Tuning a minibinder against a putative pterin-4-alpha-carbinolamine dehydratase

The surface this binder covered was mostly one helical face of its target, a putative pterin-4-alpha-carbinolamine dehydratase. Aromatic and aliphatic side chains lay along that face with charged residues among them, and a strand and loop ran beside it.

The target sequence: MSDKLSDTARKTTLEPLLENGWSMVEGRDAIHKEFKFGDFTEAFGFMTRAAIWAEKWNHHPEWFNVYNKVQITLTTHDVDGLSSLDVKLARKFDGLVG

The starting binder, 77 residues long: GLLGRPHLRLRLEVERDPARGRMVFRVYPVDSDEPVLFVEAVVDKRDESVRARVRVAPELSDSNLERAADLVVRAIQ

This is the structural model for those sequences.
């Protein structure tokens, strides 16, 4: 399994995510983003794709959906913080928005 | 294996249970009875939130997974 992100990995892989709408969660080594869609069907399509990749990589977000909003938090509980799997999923989720 | 081959030919089966707000999507290679992607979704009509259960064949390549996912999402829309 992945280890907690090194200081170098935080600069090279995490910082670009923070520039693309992800933010650090207060008091946790975790990242969060709210995705907003035109309607429920678009949100559901996104969540379906996101769930498929989460299952493929066996790494799952904490998330909440009501209607057209999907709030996603990523962290790796086994290492009590961010790992490369969180970055990988965040990148995938950003790529799914279109 | 066969699941890693590029451009695997895929077919989709859809089950819908409107009374329960439930949909099941199964994606198969055209020559197989074993699904490579299973998606079950239950939509709560009150707030349109969704509970989902997903299974993915471990050996399915990323490109075939993308193609399988496309079939499911198009069927939802």
């Amino acid at each position: 399994m992945s280890d907690k992100l090194s200081d170098t990995a935080r600069k090279t892989t995490l910082e670009p995510l923070l520039e693309n709408g992800w933010s650090m969660v207060e008091g946790r080594d975790a990242i969060h983003k709210e995705f907003k869609f035109g309607d429920f069907t678009e949100a559901f399509g996104f969540m379906t794709r996101a769930a498929i990749w989460a299952e493929k990589w066996n790494h799952h977000p904490e998330w909440f959906n009501v209607y057209n909003k999907v709030q996603i938090t990523l962290t790796t509980h086994d290492v009590d913080g961010l790992s490369s799997l969180d970055v990988k999923l965040a990148r995938k989720f950003d790529g799914l928005v279109g | 294996g066969l699941l890693g081959r590029p451009h695997l030919r895929l077919r989709l089966e859809v089950e819908r249970d409107p009374a329960r707000g439930r949909m099941v999507f199964r994606v198969y290679p055209v020559d197989s009875d074993e699904p490579v992607l299973f998606v079950e979704a239950v939509v709560d009509k009150r707030d349109e939130s969704v509970r989902a259960r997903v299974r993915v064949a471990p050996e399915l390549s990323d490109s075939n997974l993308e193609r399988a996912a496309d079939l499911v999402v198009r069927a939802i829309q």

The binder met this surface with several strands and a helix. Its strands covered the target's Phe40, Phe44, Ile52 and Glu55, while its helix lay against Thr48, Arg49, Ile52, Trp53 and Lys56. In each round, a script made one mutation in the best design so far, called the parent sequence. Every structure and change in binding described here was computed, not measured.

In round 1, with leucine 65 changed to phenylalanine, the binder was expected to bind far less tightly than the parent sequence. Leu65, on the binder's helix, had nestled against the target's Ile52, Trp53 and Lys56. The variant could not be placed reliably on the target, so there were no new contacts to inspect. Phenylalanine is also hydrophobic, which suggested that the trouble lay in its larger, more rigid shape.

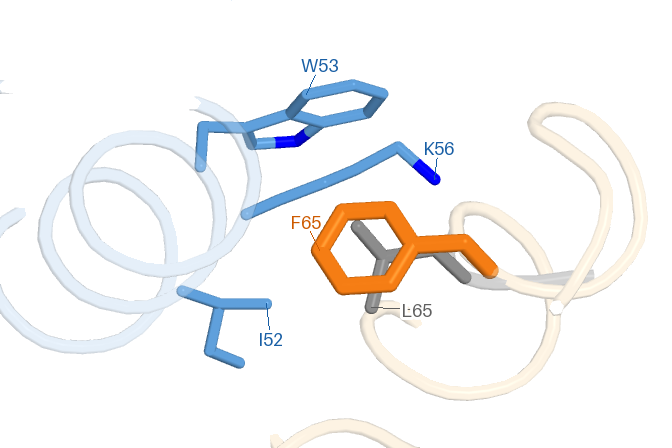
Binder leucine 65 (gray) to phenylalanine (orange), with the target's Ile52, Trp53 and Lys56 in blue. Each close-up shows one of several predicted models, with close polar atoms joined by dashes; the text goes by what most predictions agree on, which may be fewer bonds.

Round 2 changed leucine 65 to tyrosine, and in silico, affinity declined sharply relative to the parent sequence. Again, leucine's packing around the target's Ile52 gave way to a complex with no dependable arrangement. Adding a hydroxyl to the ring did not help, consistent with a space poorly shaped for aromatic side chains.

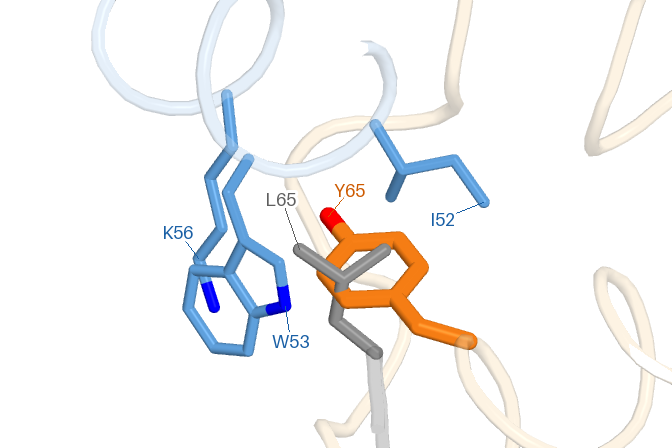
Binder leucine 65 to tyrosine, with the target's Ile52, Trp53 and Lys56.

When round 3 put isoleucine 76 to arginine into the binder, predicted affinity fell. Ile76, near the end of the binder's helix, had rested on the target's Phe44 and Thr48, whereas the variant's position on the target was uncertain. A long, charged side chain was probably a poor substitute for a compact hydrocarbon against that largely nonpolar patch.

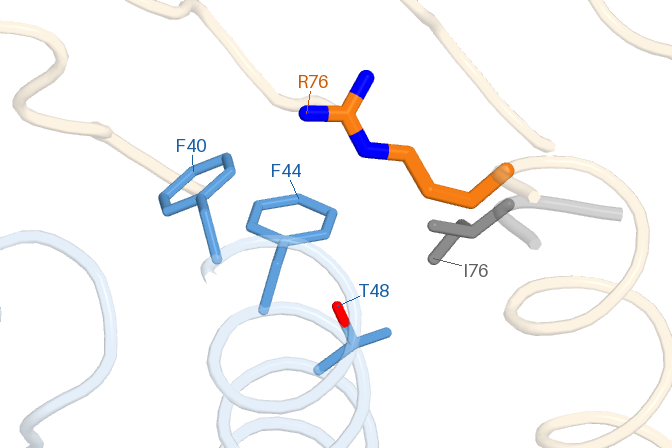
Binder isoleucine 76 to arginine, with the target's Phe40, Phe44 and Thr48.

Once valine 73 to glutamate was introduced in round 4, the computed verdict for binding was severe impairment. Val73, on the binder's helix, had fitted against the target's Gly45, Thr48 and Arg49, and no trustworthy complex emerged with glutamate. Pairing with Arg49 might look attractive, but glycine lets a neighboring helix come very close, and the cost of burying a charge there likely outweighed any attraction.

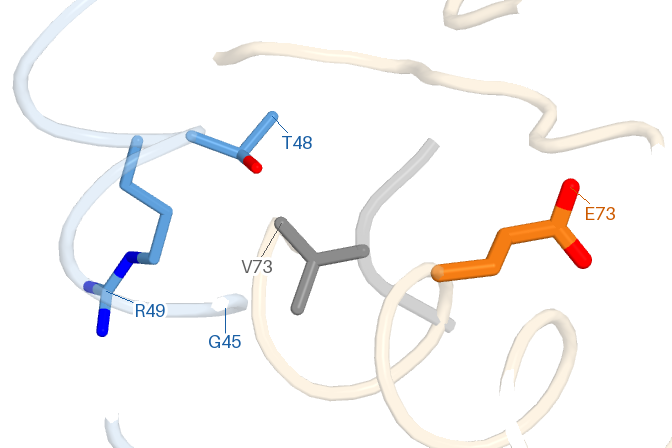
Binder valine 73 to glutamate, with the target's Gly45, Thr48 and Arg49.

In round 5 it was the turn of glutamate 66 to aspartate: predicted binding held about level. Glu66, on the binder's helix, had leaned on the target's Trp53, and aspartate kept that contact while adding a hydrogen bond to it. Elsewhere, binder Val54 lost touch with target Ala51, and binder Asp62 lost its salt bridge to target Lys56. The gain and losses may have cancelled, and the mutation was not kept.

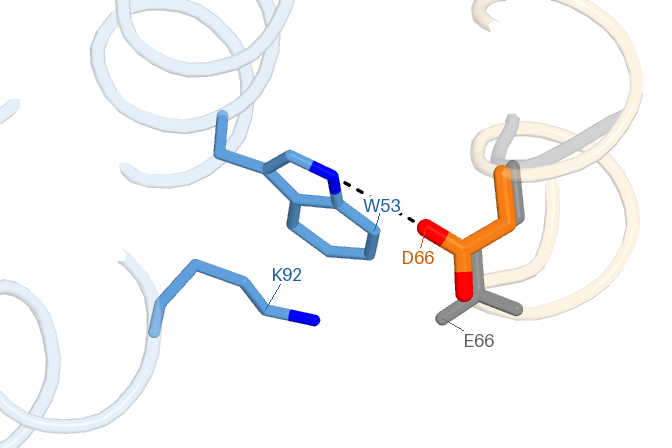
Binder glutamate 66 to aspartate, with the target's Trp53 and Lys92.

With aspartate 62 changed to tryptophan in round 6, the binder was expected to bind much less tightly. Asp62, early in the binder's helix, had touched the target's Trp53 and paired with Lys56. The variant had no convincing placement. Tryptophan removed the charge and added considerable bulk, and either could have contributed.

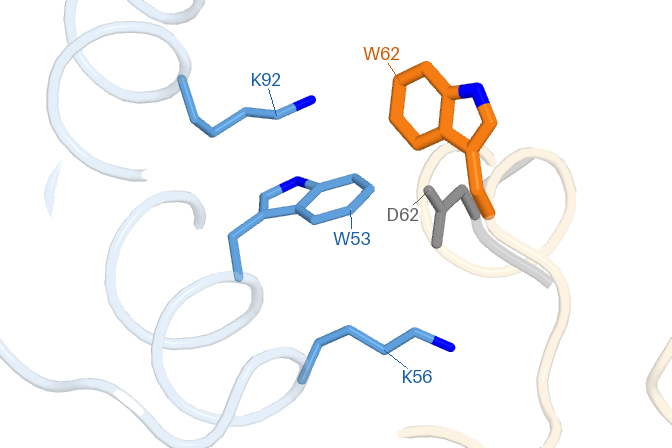
Binder aspartate 62 to tryptophan, laid onto the parent sequence's pose, with the target's Trp53, Lys56 and Lys92.

Round 7 changed glutamate 66 to arginine, and modelled affinity dropped far below that of the parent sequence. Glutamate had lain against the target's Trp53, but with arginine the bound arrangement was unresolved. Since aspartate had been tolerated here, charge reversal near the target's Lys56 and Lys92 was a plausible cause, as was arginine's extra length.

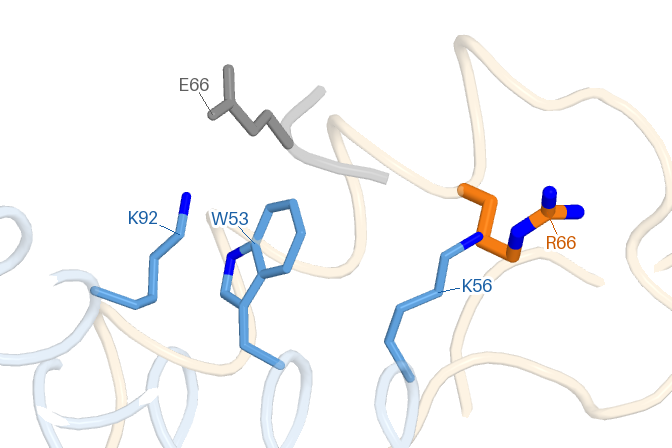
Binder glutamate 66 to arginine, laid onto the parent sequence's pose, with the target's Trp53, Lys56 and Lys92.

When valine 39 to serine went into the binder in round 8, predicted affinity stayed about the same. Val39, on the binder's third strand, had contacted the target's Ile52, while the smaller, polar serine only grazed Thr48. The lost packing seemed dispensable, perhaps because binder residues such as Leu37, Val54 and Leu65 also covered Ile52. The starting design remained the parent sequence.

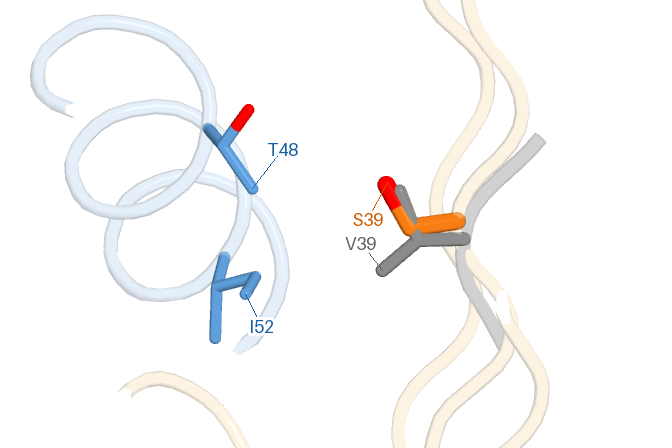
Binder valine 39 to serine, with the target's Thr48 and Ile52.

Round 9 introduced aspartate 47 to valine, and the computed verdict for binding was a large improvement. Both side chains, in a binder loop, only brushed the target's Val66 and Tyr67, so their own contacts did not explain it. The gains came on the adjoining fourth strand, where binder Glu48 formed a backbone-to-backbone hydrogen bond with target Tyr67 and binder Val50 reached target Met47. Valine favors extended backbone shapes and may have helped that strand settle against the target. This variant became the parent sequence.

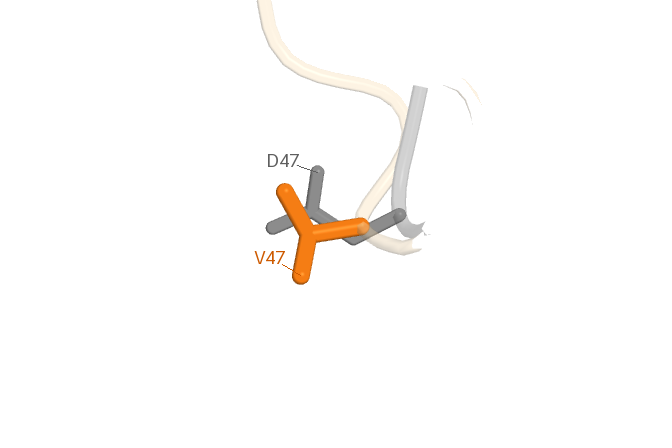
Binder aspartate 47 to valine, with no target residue close enough to be drawn.

It was glutamate 48 to methionine that came up in round 10: predicted binding improved. On the binder's fourth strand, glutamate had been lying against the target's Phe40 and Tyr67, with its backbone bonded to that of Tyr67. Methionine made the same contacts, so no new partner explained the gain. Its flexible, uncharged side chain may simply have suited those aromatic rings better in this design. Met48 was carried forward with Val47.

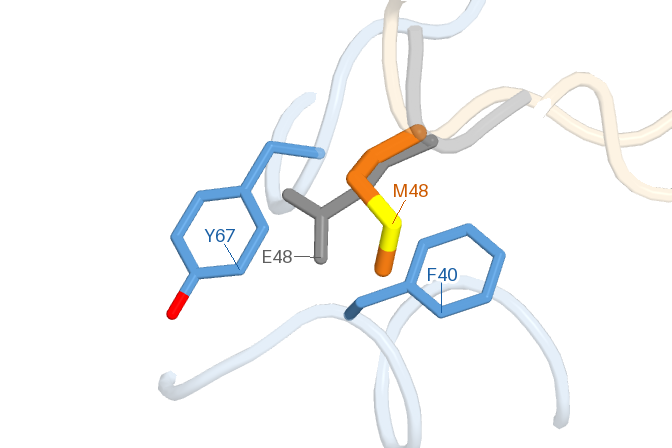
Binder glutamate 48 to methionine, with the target's Phe40 and Tyr67.

In round 11, with aspartate 62 changed to phenylalanine, the binder was expected to bind less tightly. In this parent sequence, Asp62 touched the target's Trp53 but no longer formed its salt bridge. Phenylalanine contacted both Trp53 and Lys56, and binder Glu66 regained a contact with Trp53. The added packing did not account for the decline; possibly a wholly nonpolar ring was a poor match for a spot beside a lysine.

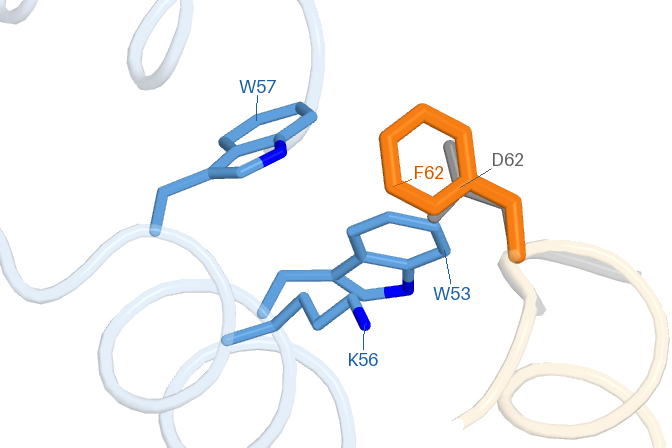
Binder aspartate 62 to phenylalanine, with the target's Trp53, Lys56 and Trp57.

Round 12 changed alanine 52 to leucine, and in silico, affinity improved over the parent sequence. Ala52, on the binder's fourth strand, had made no consistent contact with the target. Leucine reached Met47 and Ala51 on the target's helix and Trp63 on its strand, apparently filling a hydrophobic recess for which alanine had been too short. Leu52 joined Val47 and Met48 in the parent sequence.

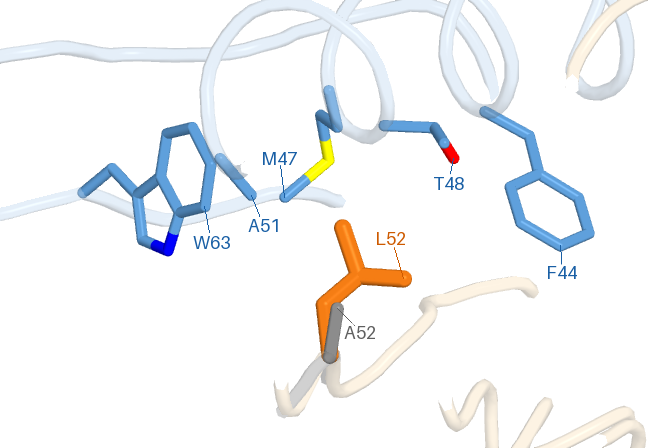
Binder alanine 52 to leucine, with the target's Phe44, Met47, Thr48, Ala51 and Trp63.

When round 13 put aspartate 62 to tyrosine into the binder, predicted affinity held roughly steady. Where aspartate had touched only the target's Trp53, tyrosine lay against Trp53, Lys56 and Trp57 and hydrogen bonded to Trp57. That bond may have offset a cost of placing a ring here, though phenylalanine and tryptophan had been tried in different parent sequences, making the comparison loose. Asp62 stayed.

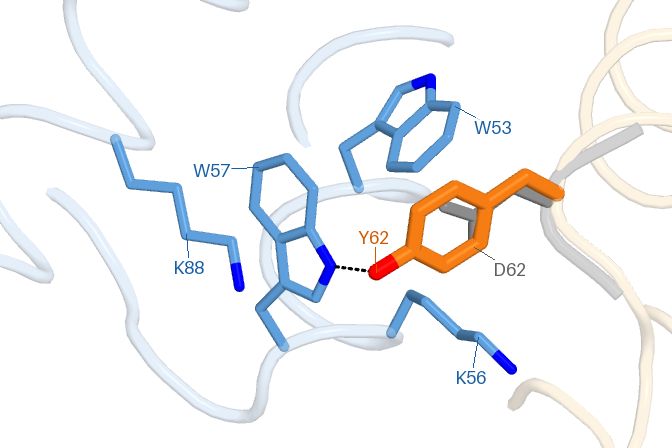
Binder aspartate 62 to tyrosine, with the target's Trp53, Lys56, Trp57 and Lys88.

Once methionine 48 to glutamate was introduced in round 14, the computed verdict for binding was essentially no change. This reversal preserved the packing against the target's Phe40 and Tyr67 and the backbone hydrogen bond. Methionine's earlier advantage might have depended on the rest of the binder, which now included Leu52, but the contacts did not explain the difference. The parent sequence retained Met48.

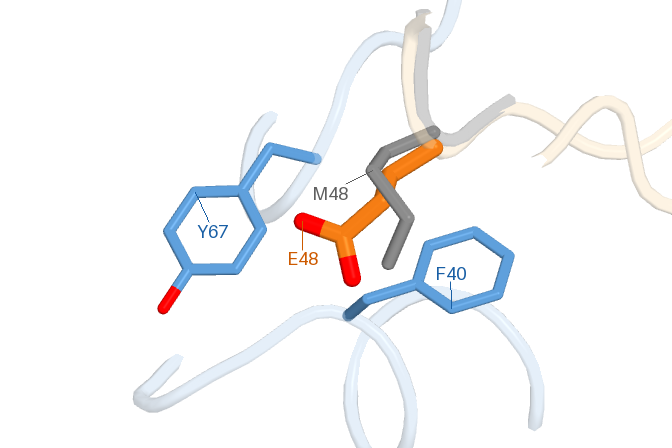
Binder methionine 48 to glutamate, with the target's Phe40 and Tyr67.

In round 15 it was leucine 65 to histidine that was tested: predicted binding worsened. Histidine kept leucine's contacts with the target's Ile52, Trp53 and Lys56 and added a hydrogen bond to the backbone of Ile52. That bond probably did not repay the cost of taking a polar ring out of water. Together with phenylalanine and tyrosine, the result pointed to a site that preferred a branched aliphatic side chain to a flat ring.

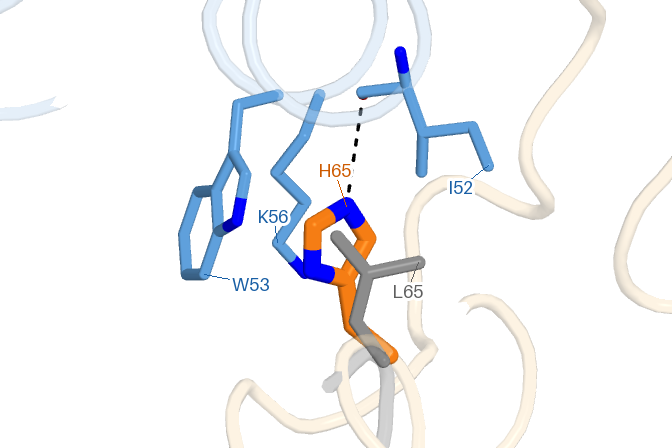
Binder leucine 65 to histidine, with the target's Ile52, Trp53 and Lys56.

With methionine 48 changed to leucine in round 16, the binder was expected to bind about as tightly as before. Leucine met the target's Phe40 and Tyr67 as methionine had, and the backbone bond to Tyr67 persisted. A bond between main chains needs no particular side chain, which may help explain the tolerance here. Met48 again stayed.

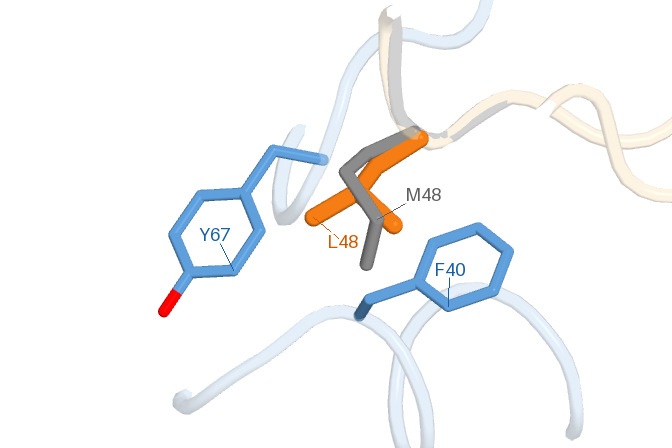
Binder methionine 48 to leucine, with the target's Phe40 and Tyr67.

Round 17 changed leucine 52 to phenylalanine, and modelled affinity was on par with the parent sequence. The ring kept contact with the target's Met47 and Ala51, gave up Trp63, and picked up Phe44 and Thr48. This looked like an even trade of hydrophobic surface, and Leu52 was retained.

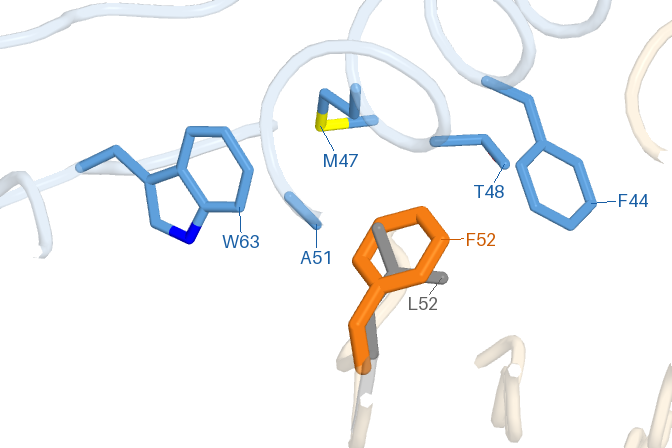
Binder leucine 52 to phenylalanine, with the target's Phe44, Met47, Thr48, Ala51 and Trp63.

The best design overall came from round 12 and carried aspartate 47 to valine, glutamate 48 to methionine, and alanine 52 to leucine. It was predicted to bind far better than the starting design, and its interface was modelled with confidence.

The final sequence: GLLGRPHLRLRLEVERDPARGRMVFRVYPVDSDEPVLFVEAVVDKRVMSVRLRVRVAPELSDSNLERAADLVVRAIQ

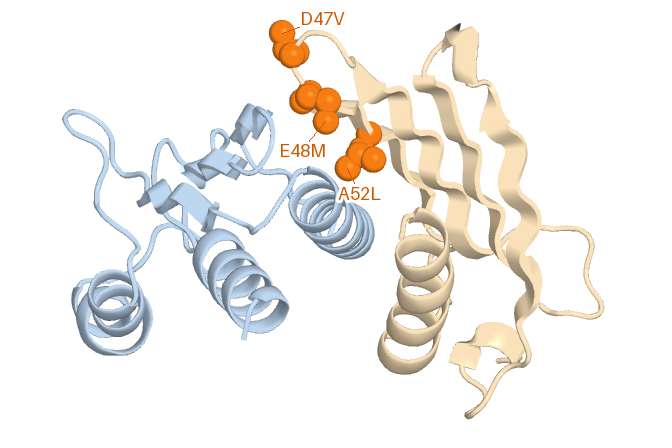
The whole final complex, with the target in pale blue, the binder in pale orange, and the side chains that differ from the start as orange spheres.

For this target, the predictions favored aliphatic side chains on the binder's helix: Leu65 against the target's Ile52, Trp53 and Lys56, Val73 over Gly45, and Ile76 on Phe44 and Thr48. They also favored a closely seated fourth strand, with leucine or phenylalanine at binder position 52 reaching the target's Met47 and Ala51, and valine over aspartate at loop position 47, a change that came with a backbone bond to target Tyr67. Binder position 48 accepted methionine, leucine or glutamate once Leu52 was present, and position 39 tolerated serine in the starting design.

The predictions disfavored rings at binder position 65, glutamate at 73, and arginine at 76 or 66, the latter being better served by either acidic residue. At binder position 62, no aromatic residue tried improved on aspartate, and only tyrosine matched it. Extra contacts alone were a poor guide to predicted binding, which was best served by preserving the helix's existing fit and extending hydrophobic packing along the fourth strand.